# An antibody Fv against the flagellar protein FliT

The target was FliT from Paraburkholderia phymatum: MANDALTRAYGLTKELESVALQGDWTRAASLVEACSPLFRQLAPEQSAEALDMIREIHRINASVMQRAHASRDELAARQNEAISKIEAARQYQITGIMSARSR

The starting Fv, numbered sequentially along each chain, was: VH: QVQLVQSGAEVKETGESLNISCKVSGNSISSRPISWVRQMPGNGLEWMGRIYLKLDSINYRPSFQGHVTISADKSTSTAYLQWRSLKASDTAMYYCARASSSTSGPSIYATYIGIWGQGTMVTVSS VL: EIVMTQSPLTLPVTPGAPASISCRSSQSIVDMFGNTLLDWYLQKPGQSPQLLIYLVSNRASGVPDRFSGSGSGTDFTLKISRVEAEDVGVYYCMQDYVTIDFGQGTRLEIK

Predicted structure:
């Protein structure tokens, strides 16, 4: 049983949580990549305390993923708003040009 | 043998503070997660949050974040649920509950909420 | 949060008859080892909740074998093969994957 791997994975997961709060998604991705081999070392046979820690890891990873999605959705919403304002301005300008010509 | 003994029933008014307790005996309070669960009159169970001293971790259901504080004192082996300012809607039964585990099974242990306190009834009048 | 939806919410049963309670999770509750983190609790009148079934189908110590759990994915079932008077109470499914969430509860009543 690789409790050393689990302990290291938990430590990296705590760092990932901190980095995600700061919005440093490049560093967050690097931490996820560092965790992958540690998780692959874990045998399915785990002590009760290890399972408690694994549940904490799952909770933190879900929280980080939720934060990542919210950050992406916020950026997309701001882009869509800007596009809508640009299209509305173009339409107003086109309407004004057509009105001036018919006069 | 692990036991959870909670503090006695409370009758309070809105705006008052309250601290209810859950004493853990038979094992270290820091070794396993301890949850608080609310049951409003005539309603179901609602997980409020969890403290796991071994990992220095406290987690709240978002609806309770900021309204209650979960803490523990390792030296007295006691977990706490605290309000700074009670609302009438805080009238409920409150349980503390501790993780326990299966010792049977071919290759995988299990962890689950297996040990419950007797409950603390909190009544808040306006 | 993961929404746990139980049905029925009230279940009147004749003594000796079978009973079945459904629970559905709004998303997957499977850990990295493939364990489905679904437990069942019983709260008898005036008592604290007690664990009945853990990890979908495993009976807790002291639970009679007339209780059985099954399910996969997001759909789970608790069955009682022959309901006895002592089985009266409220049954809750619960998940412990990324949060802890209980179903609304199913009140089993003798009619």
């Amino acid at each position: 049983m690789a409790n050393d791997a689990l302990t290291r994975a938990y430590g990296l997961t705590k760092e990932l949580e901190s980095v995600a709060l700061q919005g440093d998604w490049t560093r967050a991705a690097s931490l996820v990549e560092a965790c992958s081999p540690l998780f692959r070392q874990l045998a399915p046979e785990q002590s009760a305390e290890a399972l408690d820690m694994i549940r904490e890891i799952h909770r933190i990873n879900a929280s980080v993923m939720q934060r990542a999605h919210a950050s992406r959705d916020e950026l997309a919403a701001r882009q869509n708003e800007a596009i809508s304002k640009i299209e509305a301005a173009r339409q107003y300008q086109i309407t004004g040009i057509m009105s001036a010509r018919s006069r | 043998q692990v036991q959870l003994v909670q503090s006695g029933a409370e009758v309070k008014e809105t705006g008052e503070s309250l601290n209810i307790s859950c004493k853990v005996s038979g094992n270290s309070i820091s070794s396993r997660p301890i949850s608080w669960v609310r049951q409003m009159p005539g309603n179901g169970l609602e997980w409020m949050g969890r403290i796991y001293l071994k990992l220095d971790s406290i987690n709240y259901r978002p609806s309770f974040q900021g309204h209650v504080t979960i803490s523990a004192d390792k030296s007295t082996s006691t977990a706490y649920l605290q309000w700074r300012s009670l609302k009438a809607s805080d009238t409920a039964m409150y349980y503390c509950a501790r993780a326990s585990s299966s010792t049977s099974g071919p290759s995988i242990y299990a962890t689950y909420i297996g040990i419950w306190g007797q409950g603390t009834m909190v009544t808040v009048s306006s | 949060e993961i929404v746990m939806t139980q049905s029925p919410l009230t279940l009147p049963v004749t003594p000796g008859a079978p009973a079945s309670i459904s629970c559905r999770s709004s998303q997957s509750i499977v850990d990295m080892f493939g364990n489905t983190l679904l437990d069942w609790y019983l709260q008898k009148p005036g008592q604290s909740p007690q664990l009945l079934i853990y990890l979908v189908s495993n009976r807790a110590s002291g639970v009679p074998d007339r209780f059985s759990g099954s399910g996969s994915g997001t759909d789970f079932t608790l069955k009682i093969s022959r309901v006895e008077a002592e089985d009266v109470g409220v049954y809750y499914c619960m998940q412990d994957y990324v949060t802890i969430d209980f179903g609304q509860g199913t009140r089993l009543e003798i009619k």

Nobody measured binding here; every structure and outcome came from computational prediction.

## The light-chain CDR1 and heavy-chain CDR3

We begin with S to T at heavy-chain position 31, L to R at heavy-chain position 55 and F to Y at light-chain position 33. Predicted binding fell far below that of the starting design, our first reference. Heavy-chain L55 had rested against target Y10, M53 and E56, and light-chain F33 against target L42, P44, Q46 and I54. Added charge or polarity may have suited these partly hydrophobic patches poorly, but no reliable pose emerged to show it.

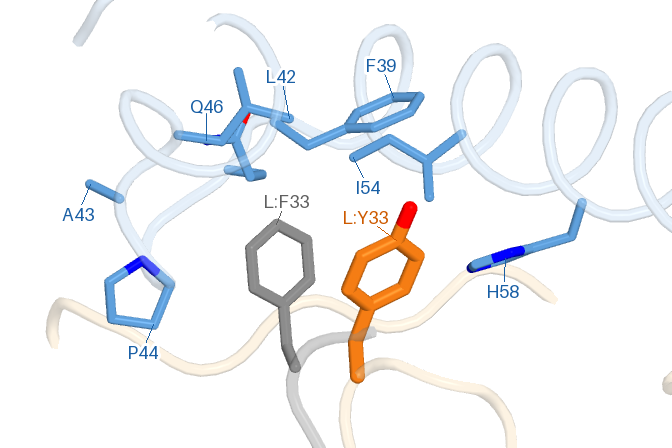
Light-chain F to Y at position 33, overlaid on the earlier pose near target L42, P44 and I54, with the old side chain gray, the new orange and target residues blue. Throughout, dashed lines are the polar contacts of just the one model drawn; a bond that most other predictions lack is treated as absent in the text.

When I to Y at heavy-chain position 108, Y to G at heavy-chain position 109 and F to L at light-chain position 33 went in, predicted binding improved, and this variant became the reference. The leucine kept target L42, Q46 and I54. The glycine only grazed target residues 46 to 48 and L51, where tyrosine had pressed on S47, and heavy-chain Y108 brushed target Q46. Heavy-chain R50 lost both a salt bridge to target E56 and its proximity to the like-charged R59. Less bulk may have eased the fit, though no single substitution could take the credit.

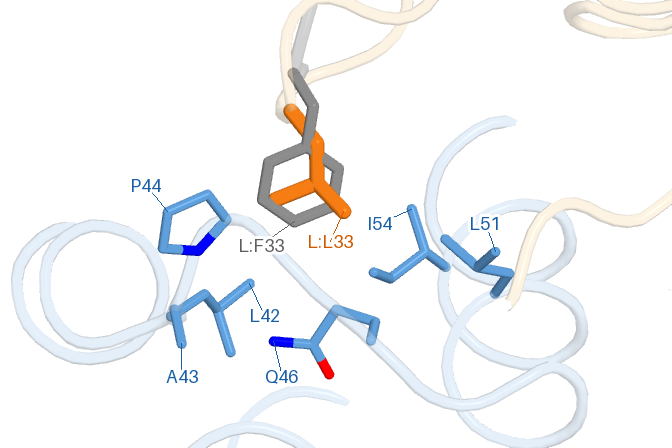
Light-chain F to L at position 33, with target L42, Q46 and I54.

With M to L at light-chain position 32, modelled binding deteriorated, and methionine stayed. Both side chains met target F39, I54 and H58, and the backbone hydrogen bond to H58 survived, so these contacts did not explain the loss. Perhaps the flexible, unbranched methionine fitted better.

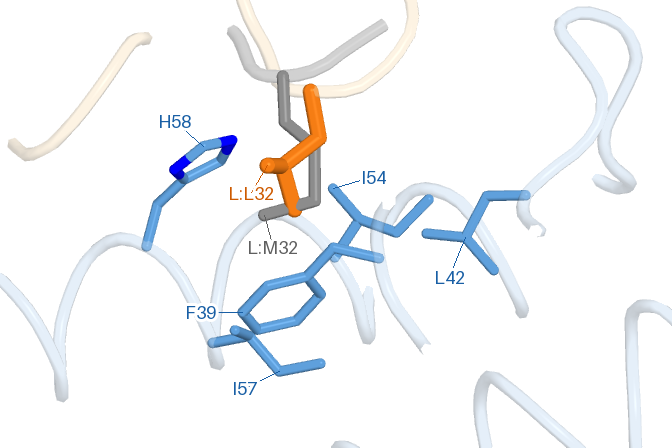
Light-chain M to L at position 32, with target F39, I54 and H58.

Next came G to M at heavy-chain position 109, T to Y at heavy-chain position 111 and Y to S at light-chain position 97: a predicted regression, so the reference stood. Heavy-chain Y111 kept the backbone hydrogen bond to target R55 but lacked threonine's additional one, and heavy-chain M109 found no lasting partner. Light-chain S97 traded packing against target H58 for a backbone hydrogen bond, while light-chain M32 lost its own bond to that histidine. Any of these could have mattered.

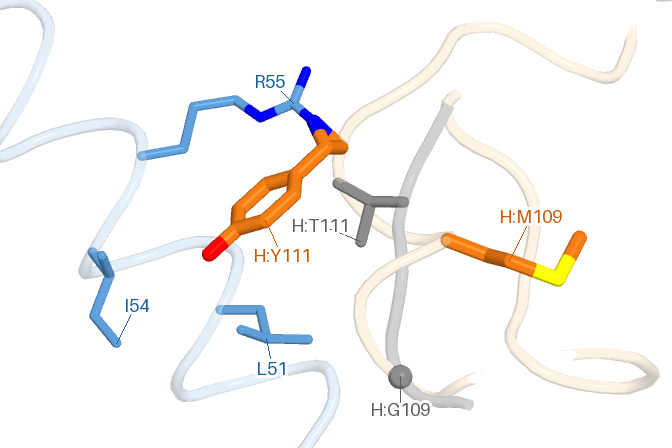
Heavy-chain T to Y at position 111 and G to M at position 109, near target L51 and R55, with the old binder overlaid on the new pose.

When P to H at heavy-chain position 33, S to I at heavy-chain position 101 and D to Q at light-chain position 31 were introduced, predicted binding declined sharply, and none was kept. The original residues had touched target D52, A48 (lightly) and H58, respectively. Each replacement was larger, so crowding was plausible, but the complex could not be modelled with confidence.

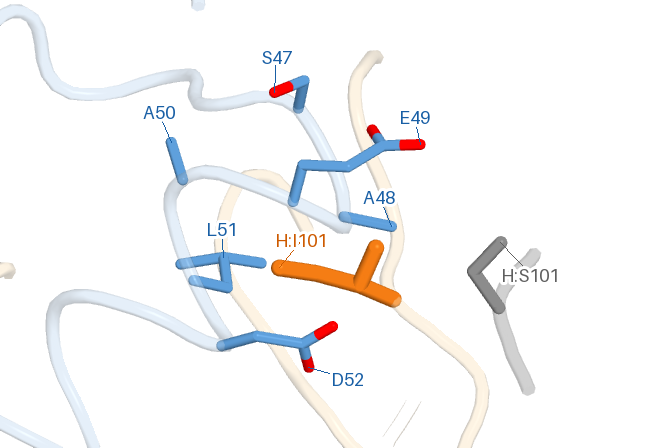
Heavy-chain S to I at position 101, overlaid on the earlier pose near target A48 and D52.

## Around target residues 46 to 49

With K to R at heavy-chain position 54, expected binding persisted about unchanged, and lysine stayed. Lysine had only skimmed target E49, whereas arginine hydrogen-bonded to its backbone. An extra hydrogen bond, then, did not guarantee a gain.

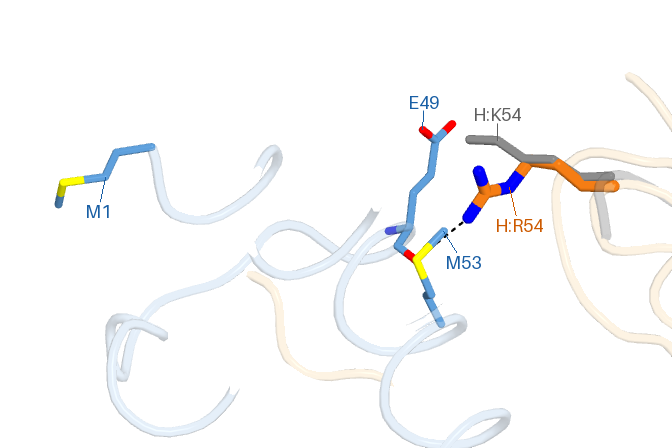
Heavy-chain K to R at position 54, with target E49 and M53.

G to F at heavy-chain position 109 was a computed step back from the reference, which kept its glycine. The ring lay against target Q46 and S47, which glycine had hardly reached. Elsewhere, heavy-chain R50 regained its bridge to target E56 but pressed on target R59, which heavy-chain N59 had released. Bulk here may have disturbed the wider interface, consistent with the tyrosine and methionine seen earlier.

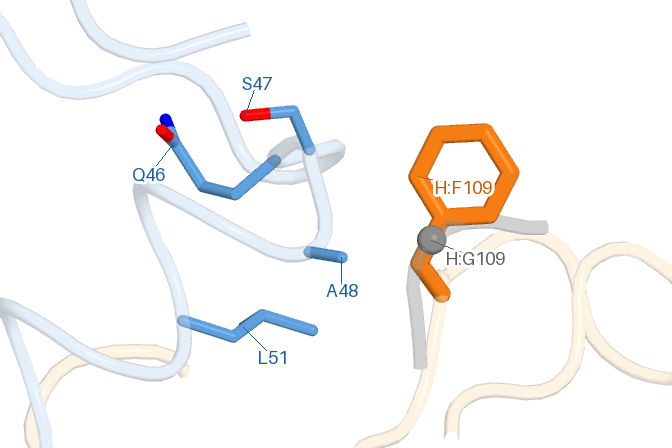
Heavy-chain G to F at position 109, with target Q46 and S47.

## Along the target helix from D52 to A62

When A to K at heavy-chain position 99, M to V at light-chain position 32 and Y to N at light-chain position 97 went in, predicted binding dropped steeply, and the reference remained. Without a trustworthy pose, we had only the old contacts. Shorter side chains may have uncovered target F39, I54 and H58, or lysine may have disturbed the loop at a site with no steady hold on the target.

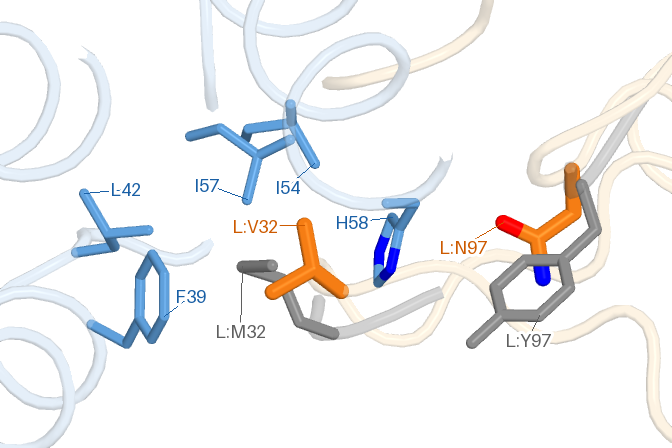
Light-chain M to V at position 32 and Y to N at position 97, overlaid on the earlier pose near target F39, I54 and H58.

With Y to N at heavy-chain position 52, L to R at light-chain position 37 and D to R at light-chain position 96, modelled binding deteriorated greatly, and all were dropped. Light-chain D96 had formed a salt bridge with target R55, and light-chain L37 lay beside that same arginine, so the new positive charges may have been repelled. The heavy-chain ring against target D52 was also gone. No dependable pose was available to distinguish these explanations.

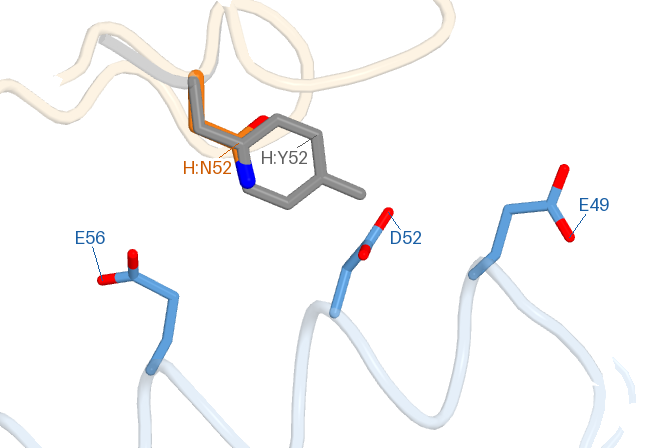
Heavy-chain Y to N at position 52, overlaid on the earlier pose near target D52 and E56.

L to F at light-chain position 37 brought essentially no predicted change and was not retained. Leucine had grazed target R55, while the ring leaned on both R55 and H58. But the pose shifted: light-chain M32 lost its contact with target I54 and its hydrogen bond to H58, and a backbone hydrogen bond to target R55 passed from heavy-chain T111 to A110. Gains and losses may have cancelled.

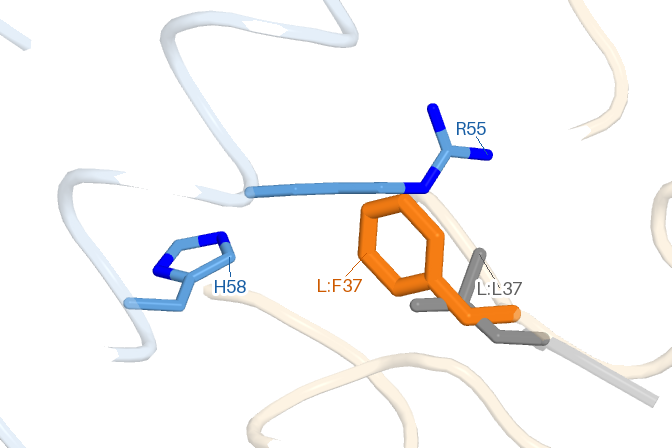
Light-chain L to F at position 37, with target R55 and H58.

When K to M at heavy-chain position 54, L to M at heavy-chain position 55 and Y to Q at light-chain position 97 were combined, expected binding declined severely, leaving the reference in place. This removed a positive charge near target E49, the leucine against target Y10 and M53, and the ring against target H58. The new pose was too uncertain to assign blame.

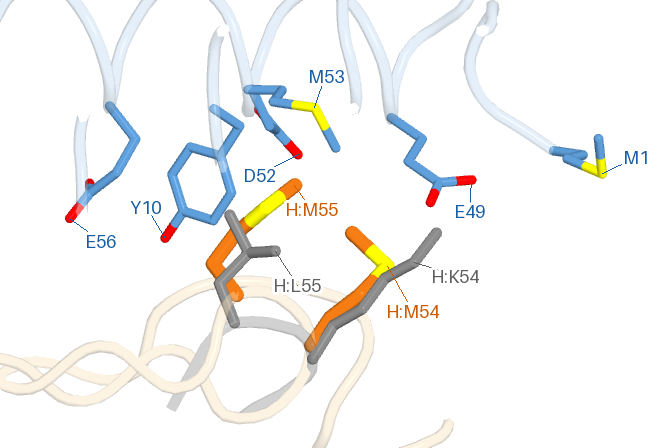
Heavy-chain K to M at position 54 and L to M at position 55, with target Y10, E49 and M53.

With Y to L at light-chain position 97, predicted binding improved, giving us a new reference. Both residues sat against target H58, so the contacts alone offered no reason. A compact hydrophobic side chain may have suited this spot. The polar serine, asparagine and glutamine had all appeared in poorer variants, though always with other substitutions.

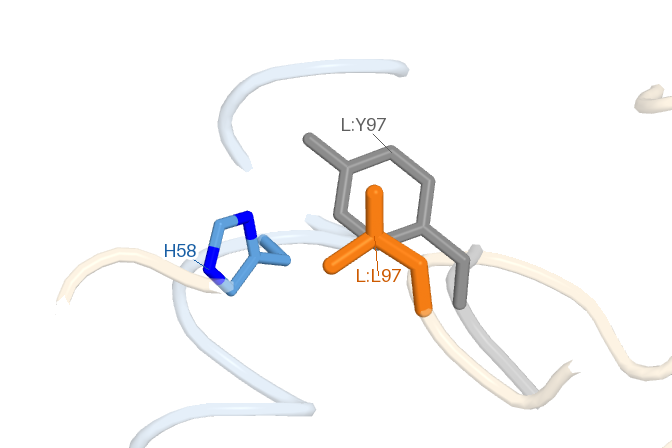
Light-chain Y to L at position 97, with target H58.

L to N at light-chain position 37 left computed binding about level with the reference, which kept leucine. Either residue only brushed target R55, although heavy-chain T103 gained contacts and T111 lost some. Position 37 seemed tolerant of quite different uncharged side chains.

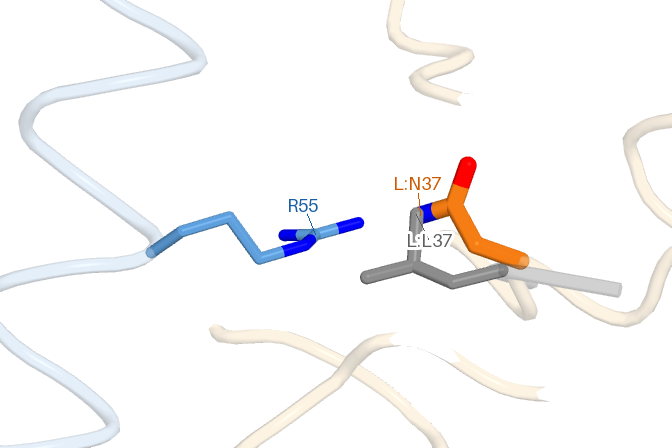
Light-chain L to N at position 37, with target R55.

When Y to R at heavy-chain position 52, N to R at light-chain position 35 and V to Q at light-chain position 98 were introduced, predicted binding improved, and all three joined the reference. Where tyrosine had met target D52, heavy-chain R52 lay along target R55 and formed a salt bridge with E56, despite the nearby positive R59. Light-chain R35 grazed target P44 instead of L51, and light-chain Q98 kept target A62 but gave up H58. The salt bridge was a plausible cause, though never tested alone.

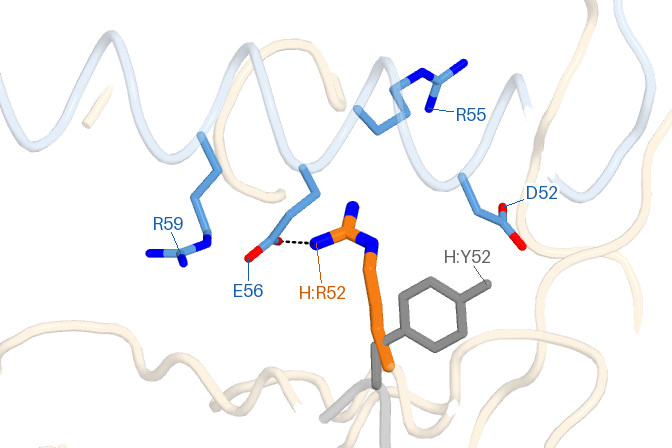
Heavy-chain Y to R at position 52, with target D52, R55, E56 and R59.

With the light-chain substitutions M to V at position 32, R to G at position 35 and D to Y at position 96, modelled binding deteriorated drastically, and the reference held. Methionine had reached target F39, L42, I54, I57 and H58, and aspartate had paired with target R55. Shortening one and neutralizing the other probably cost both anchors, but no convincing pose confirmed this.

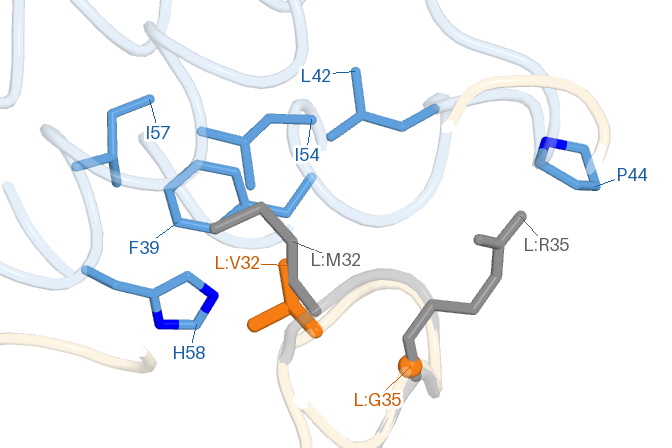
Light-chain M to V at position 32 and R to G at position 35, overlaid on the earlier pose near target F39, P44 and I54.

## The whole interface

The best design carried heavy-chain R52, Y108 and G109 with light-chain L33, R35, L97 and Q98. Its interface was modelled confidently, and it was predicted to bind far better than the start.

Its sequence was: VH: QVQLVQSGAEVKETGESLNISCKVSGNSISSRPISWVRQMPGNGLEWMGRIRLKLDSINYRPSFQGHVTISADKSTSTAYLQWRSLKASDTAMYYCARASSSTSGPSYGATYIGIWGQGTMVTVSS VL: EIVMTQSPLTLPVTPGAPASISCRSSQSIVDMLGRTLLDWYLQKPGQSPQLLIYLVSNRASGVPDRFSGSGSGTDFTLKISRVEAEDVGVYYCMQDLQTIDFGQGTRLEIK

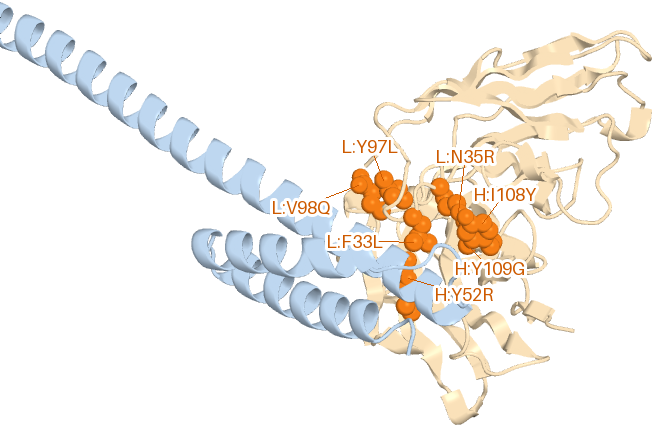
The final complex, with the target pale blue, the binder pale orange and side chains that differ from the start as orange spheres.

So what did FliT want from a binder? On its hydrophobic patch around F39, L42 and I54, the predictions favored methionine at light-chain position 32, with leucine at 33 beside it and leucine at light-chain 97 against target H58. Along the charged helix they favored complementary partners: heavy-chain R32 for target D52, heavy-chain R52 for target E56, heavy-chain K54 for target E49 and light-chain D96 for target R55. Heavy-chain T111 added a backbone hydrogen bond to target R55, and heavy-chain L55 covered target Y10 and M53.

Single substitutions most directly supported light-chain M32 and L97 and the small heavy-chain G109. The predictions argued against bulk at heavy-chain 109, branched replacements for light-chain M32 and, more tentatively, polar residues at light-chain 97, loss of the acid at light-chain 96 and new light-chain positive charges facing target R55.